User: The target is a bacterial polymerase beta nucleotidyltransferase domain-containing protein.

Target sequence: MPCKALGIFIMNTLFIDSNIQKEINQALSNKAKFVYLFGSALTPYFNENSDLDVGVYLHRKLDFRQKLQLKFDLEDRLNLPYEIDLVLLDSADPIIAMQILANGKLIYCSDLLTHLNYKIRMLSIYLDFKKDRKIIEDAIGKGSVYA

Starting minibinder: RADAVEEFLEEFEEDEEEEDFNFDEDFLEFLDFVLDALIQNPDYDPFASKLLRAAEKFVRVVENGDEDSDEEALEELRKLFVEFLEVIEEEEKQ

In silico complex, binder last:
Amino acid sequence: MPCKALGIFIMNTLFIDSNIQKEINQALSNKAKFVYLFGSALTPYFNENSDLDVGVYLHRKLDFRQKLQLKFDLEDRLNLPYEIDLVLLDSADPIIAMQILANGKLIYCSDLLTHLNYKIRMLSIYLDFKKDRKIIEDAIGKGSVYA
Amino acid sequence: RADAVEEFLEEFEEDEEEEDFNFDEDFLEFLDFVLDALIQNPDYDPFASKLLRAAEKFVRVVENGDEDSDEEALEELRKLFVEFLEVIEEEEKQ
Repeated sequence: MPCKALGIFIMNTLFIDSNIQKEINQALSNKAKFVYLFGSALTPYFNENSDLDVGVYLHRKLDFRQKLQLKFDLEDRLNLPYEIDLVLLDSADPIIAMQILANGKLIYCSDLLTHLNYKIRMLSIYLDFKKDRKIIEDAIGKGSVYA
Repeated sequence: RADAVEEFLEEFEEDEEEEDFNFDEDFLEFLDFVLDALIQNPDYDPFASKLLRAAEKFVRVVENGDEDSDEEALEELRKLFVEFLEVIEEEEKQ
């Protein structure tokens, strides 16, 4: 959903066919609360040999076998030339999640509050991690008078 | 950037306001924008920490449907949005 006021800031450009984006959204609309594309799809180097990197927050958690089944079901249903590299955002490493939130593009969202809470939680974890790292770095580096 | 935030805040202020539902939705979309700005530049600590705590409280109030707390949480978050605008304006001068 585009917001006019938000459109004048940083915009991530997708280099995939808009029909492919619509097909992904249709395939995931009843399974996902929100979906991001990231990686090479956001670069001008995207091509038929690229993986399609998809971050998805699902209504329910999946184990590894269920994730693999979802990946194959998506690839078969969408009949895409790309292999899908699927990241389950509900269990992703916060560092990876922050990279997807910062550098990816939201292409589907059916649950605004869950999406907001996810951003708040990942950002909070990231800031706490960064704060702990800074304390350790200051203690080791002895920035001393310059700190 | 600051101009877009200022324009949104002006529309947020003026009006008839019987739009309890649409009002909250527009504000949540604006919160989404502010969170994206923090995600892009997470070095706004400790302001970022204050904003995140206020945002968490507000979203929780909206989720629970506690209308008594909506106005208080909204005013706290609105105050922090104004502070955020001031931070952006200072960065643009540098």

Every structure and binding outcome here comes from computation, not experiment.

The first step swaps R1W, L28I and D32E into the binder. R1 has no steady contact. On helix 2, L28 rests against target L112, L113 and L116, while D32 touches L116 and forms a salt bridge with K119. What are these swaps likely to do to binding?

Expert: Likely diminish it, so the starting design stays. I28 only grazes target L112, and E32 keeps L116 but loses the salt bridge. Isoleucine's shape or glutamate's extra length may fit poorly.

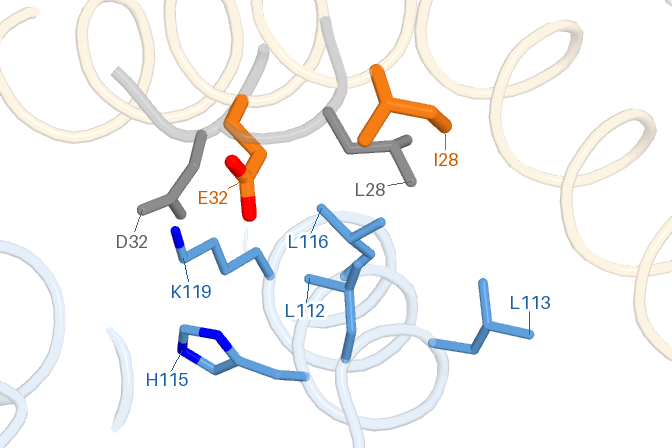
Binder D32E and L28I near target L112, L116 and K119, with old side chains gray, new ones orange and target residues blue. In every panel, a dashed line is a polar contact in that particular model; the text follows the consensus of the predictions, so the two can differ.

User: Do D32N, F33E and A37Y sacrifice binding strength? Binder D32 pairs with target K119, F33 touches target F9, and A37 has no steady partner.

Expert: No, predicted strength is about preserved, though the swaps aren't kept. The binder shifts: N32 hydrogen-bonds to target K119, E33 meets C3 and Y37 meets I8. Binder Q40 loses its hydrogen bond to target A102's backbone, so gains and losses may cancel.

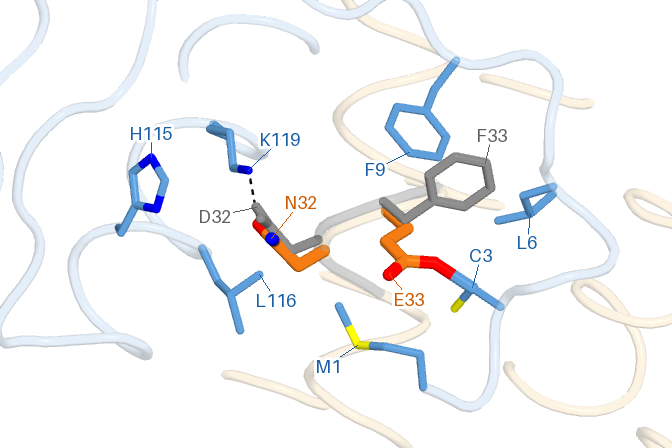
Binder D32N and F33E near target C3, F9, L116 and K119.

User: In which direction does V59Y push binding? Binder V59, on helix 3, touches target N117.

Expert: Downward, by prediction, so it's dropped. Y59 reaches target I120, but binder V62 and E63 leave target L113, and binder F33 leaves target F9. The ring may be too bulky for its neighbors to stay seated.

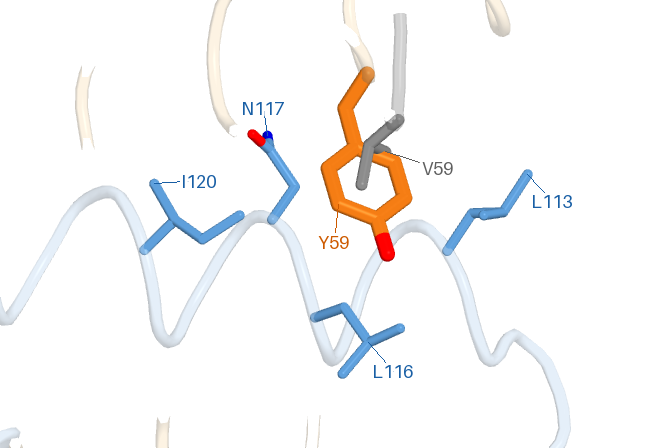
Binder V59Y near target L113, N117 and I120.

User: What are L31G, F33D and E63Y likely to do? Binder L31 grazes target L116, F33 touches F9, and E63 touches L113 and hydrogen-bonds to N117.

Expert: Likely diminish binding greatly, and they're discarded. The complex can't be modelled reliably, so contacts offer no explanation. Glycine and aspartate might destabilize helix 2, but no swap is isolated.

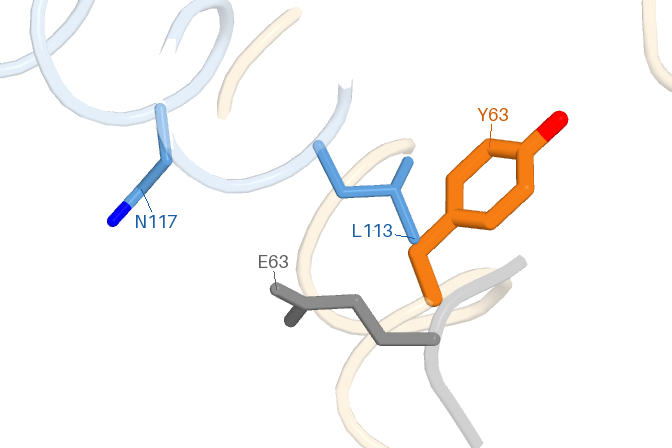
Binder E63Y near target L113 and N117.

User: Does D32N alone sacrifice strength? Binder D32 lies against target L116 and pairs with K119.

Expert: No, computed strength is roughly preserved, and D32 stays. N32 still touches target L116 and hydrogen-bonds to K119, suggesting that a short polar side chain suffices without the charge.

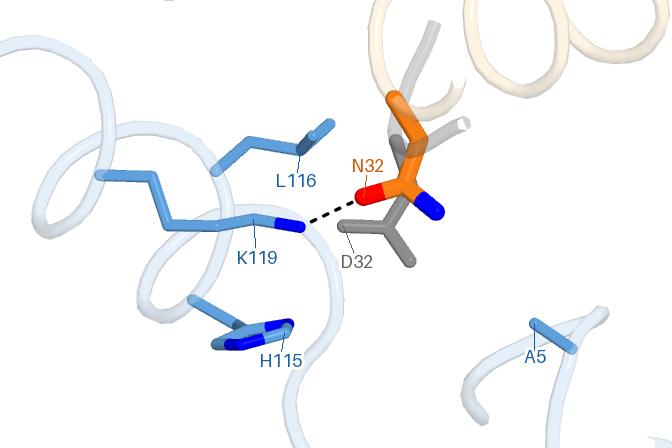
Binder D32N near target H115, L116 and K119.

User: Which way do P42D, E56P and E63D push binding? Binder loop residue P42 touches target Y126. On helix 3, E56 grazes target I120, and E63 contacts L113 and N117.

Expert: Nowhere much; predicted binding stays put, as does the starting design. In a shifted pose, binder D42 and D45 replace D43 in pairing with target K130. P56 rests on target I120, and D63 keeps L113 but loses the N117 hydrogen bond. These trades may balance out.

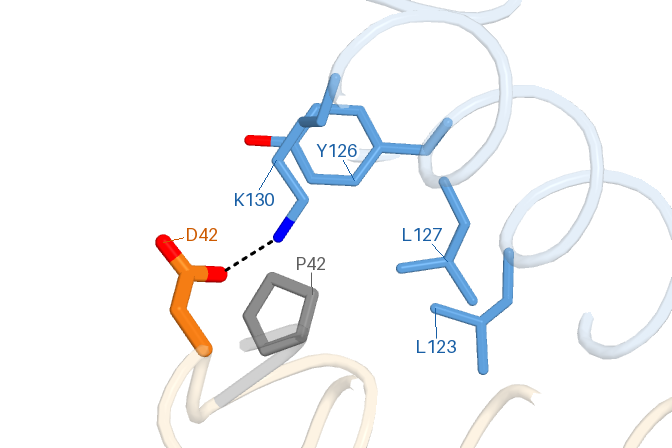
Binder P42D near target Y126, L127 and K130.

User: What's the likely effect of L28A, D32N and I39Q? Binder L28 touches target L112, L113 and L116, and D32 pairs with K119. I39, also on helix 2, nestles among target M98, L101, A102, K119 and L123.

Expert: A large drop in predicted binding, so none is kept. No trustworthy pose emerges. Since D32N alone changes little, lost hydrophobic packing at binder position 28, 39 or both is the probable cause.

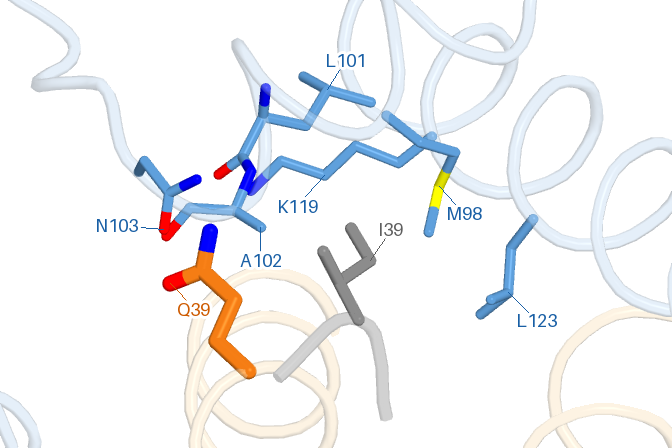
Binder I39Q, laid onto the earlier design's pose, near target M98, L101, A102 and L123.

User: Does L52N sacrifice binding strength? Binder L52, on helix 3, lies against target I120 and L123.

Expert: No, predicted strength improves, making this the best design so far. N52 keeps those contacts and hydrogen-bonds to target I120's backbone, which may help position the helix. Binder E56 also settles against target I120 and binder I88 against L6, although Q40 loses its bond to target A102.

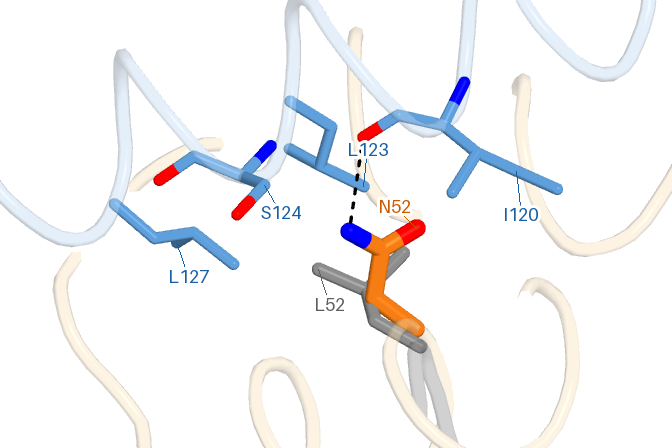
Binder L52N near target I120, L123 and S124.

User: In which direction do A2R and A48P push binding? Binder A2, on helix 1, has no steady contact; A48, on helix 3, grazes target L127.

Expert: Upward, by prediction, and both join L52N. R2 makes no lasting contact, while P48 sits against target L127. The pose shifts, bringing binder L31 and L35 onto target L116 and binder D45 into a salt bridge with K130. Proline's nonpolar ring plausibly suits that leucine, though its effect isn't isolated.

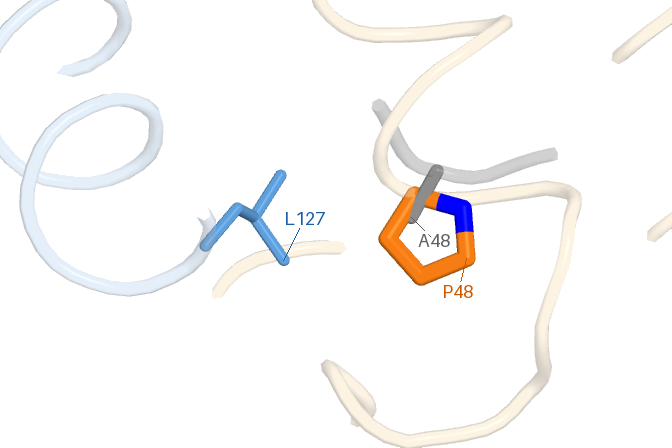
Binder A48P beside target L127.

User: What are S49R, V62Y and D70S likely to do? On binder helix 3, S49 grazes target L127 and V62 now lacks a steady contact, as does D70 on helix 4.

Expert: Likely enhance binding, and all three enter the best design so far. R49 lies along target L127, hydrogen-bonds to its backbone and forms a salt bridge with D128. Y62 reaches target L113, while S70 stays uninvolved. Both longer side chains may help by spanning gaps.

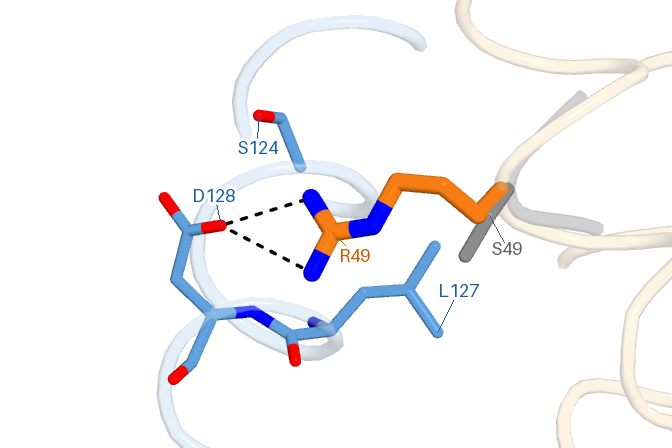
Binder S49R near target S124, L127 and D128.

User: Do D45S, N52L and A54I sacrifice strength? Binder loop residue D45 pairs with target K130, N52 bonds to I120's backbone, and A54 on helix 3 has no steady partner.

Expert: Yes, predicted strength is sacrificed, so they're dropped. S45 loses the salt bridge, L52 touches target I120, L123 and S124 without the hydrogen bond, and I54 finds no partner. Binder L31 and L35 also leave target L116. The lost polar links may matter, consistent with the earlier L52N result.

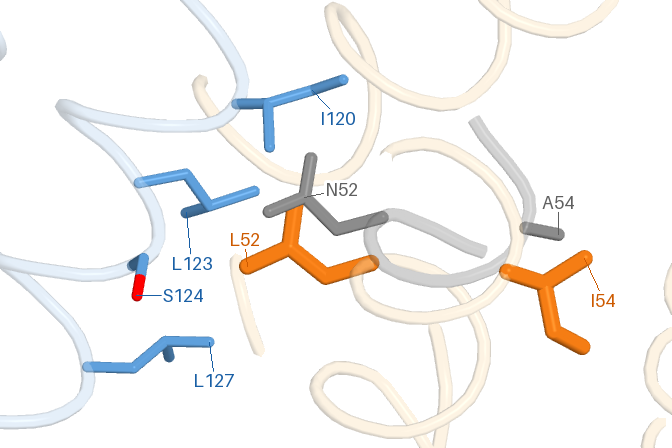
Binder N52L and A54I near target I120, L123 and S124.

User: Which way do E11M and P42I push binding? Binder E11, on helix 1, grazes target M1, and P42 touches target Y126.

Expert: Downward in the predictions, and neither is kept. M11 meets target P2, while I42 touches Y126 and L127 and hydrogen-bonds through its backbone to K130. However, binder D45 loses its salt bridge to target K130. Proline's rigidity may help hold the loop in place.

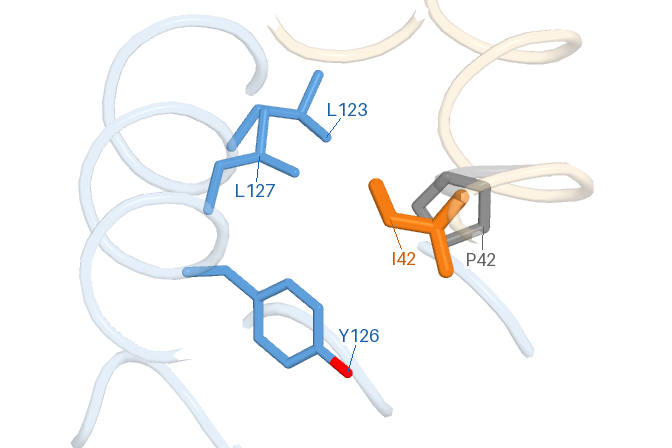
Binder P42I near target L123, Y126 and L127.

User: What's a step with E11Q and L28A likely to do? Binder E11 brushes target M1, and L28 contacts target L112, L113 and L116.

Expert: Likely diminish binding, so it's set aside. Q11 has no steady contact, and A28 retains only target L112. Alanine seems too small to cover this leucine patch, although E11Q could contribute.

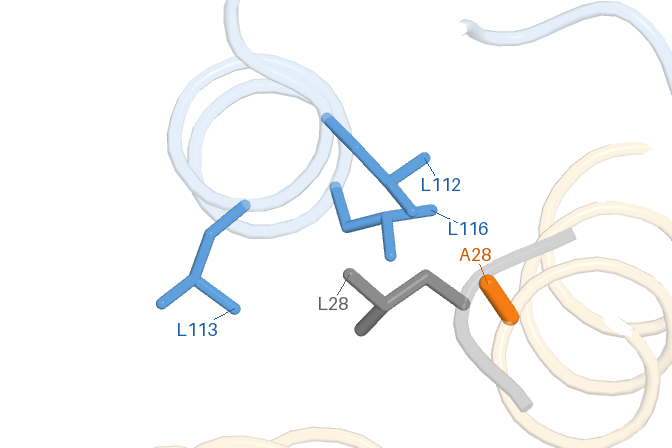
Binder L28A near target L112, L113 and L116.

User: Does E56H sacrifice binding strength? Binder E56 now rests against target I120.

Expert: No, modelled strength is about preserved, and E56 stays. H56 touches the same isoleucine, so this contact apparently doesn't need a negative charge.

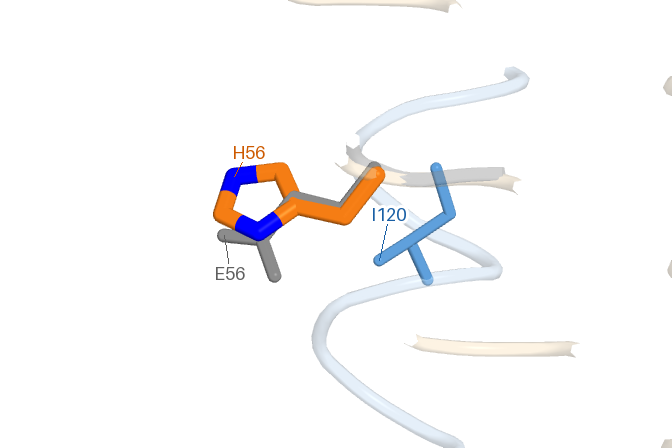
Binder E56H beside target I120.

User: In which direction do E7D and E56Q push binding? Binder E7, on helix 1, has no steady contact, and E56 touches target I120.

Expert: Nowhere; predicted binding stays about level, and neither is adopted. D7 remains uninvolved and Q56 keeps target I120, again suggesting a tolerant position.

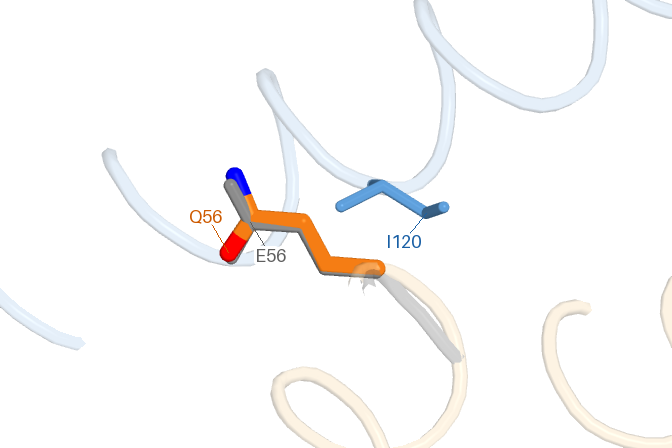
Binder E56Q beside target I120.

User: What are L28V, D45V and Y62L likely to do? Binder L28 covers the target's leucine patch, D45 pairs with target K130, and Y62 touches target L113.

Expert: Likely diminish binding sharply, so the best design so far stands. The pose shifts, and V28 only skims target L112 and L116. V45 trades the salt bridge for contact with target L127, while L62 keeps L113. Shorter reach and lost charge pairing may compound each other.

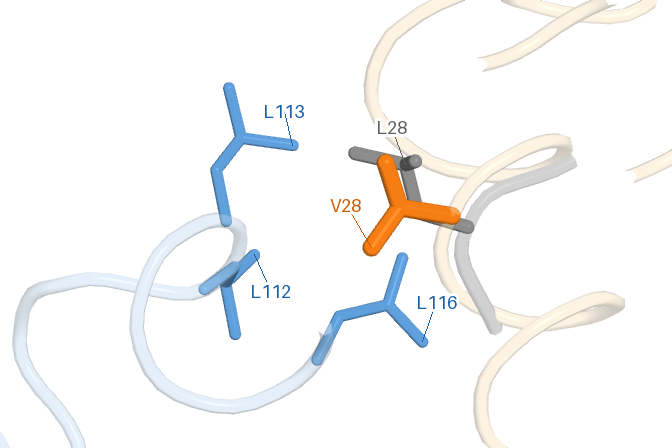
Binder L28V near target L112, L113 and L116.

User: Do E11R, L38F and E63D sacrifice strength? Binder E11 grazes target M1, L38 on helix 2 touches target L123, and E63 hydrogen-bonds to target N117.

Expert: Yes, a great deal of predicted strength is lost, and they're discarded. R11 has no steady contact, F38 merely brushes target L123, and D63 loses the N117 bond. The binder shifts, with its L31 and L35 leaving target L116. An ill-fitting ring or a shortened acid could be responsible, but these swaps can't be separated.

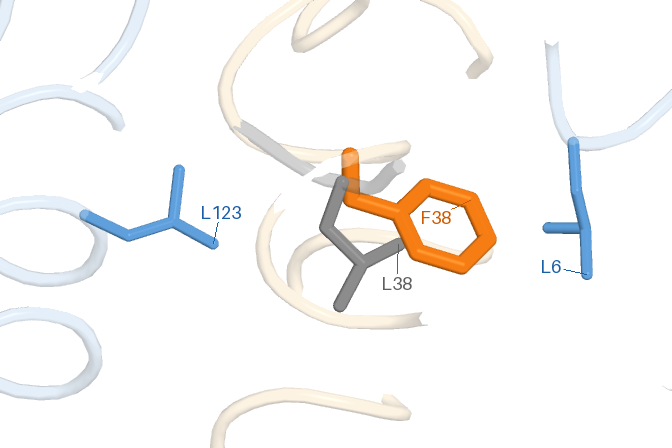
Binder L38F near target L6 and L123.

User: Which design is best overall, and what does this target want?

Expert: The best carries A2R, A48P, S49R, L52N, V62Y and D70S. It is predicted to bind far better than the start, with a confidently modelled interface.

Final sequence: RRDAVEEFLEEFEEDEEEEDFNFDEDFLEFLDFVLDALIQNPDYDPFPRKLNRAAEKFVRVYENGDEDSSEEALEELRKLFVEFLEVIEEEEKQ

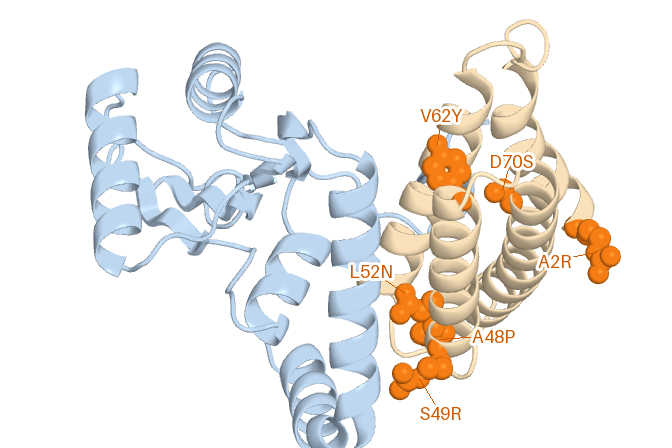
The whole final complex, with the target pale blue, the binder pale orange and side chains that differ from the start as orange spheres.

The predictions favor a hydrophobic face on binder helix 2. Its L28 covers target L112, L113 and L116; its L31, L35 and L38 line target L116, I120 and L123; and its I39 fits against target M98, L101 and A102. Binder Y62 adds an aromatic contact with target L113, and binder P48 a compact one with L127.

Around that face, they favor well-placed polar groups. Asparagine at binder 52, bonding to target I120's backbone, is the only gain isolated by a single swap. Binder D32 and D36 pair with target K119, D45 with target K130, and R49 with target D128, while E63 bonds to target N117. Binder position 32 tolerates asparagine, and 56 accepts histidine or glutamine. R2 and S70 may simply be passengers.

The predictions argue against tyrosine at binder 59. Less certainly, because the swaps come in groups, they disfavor isoleucine, valine or alanine at 28, glycine at 31, phenylalanine at 38, glutamine at 39, isoleucine at 42 and removing the acid at 45.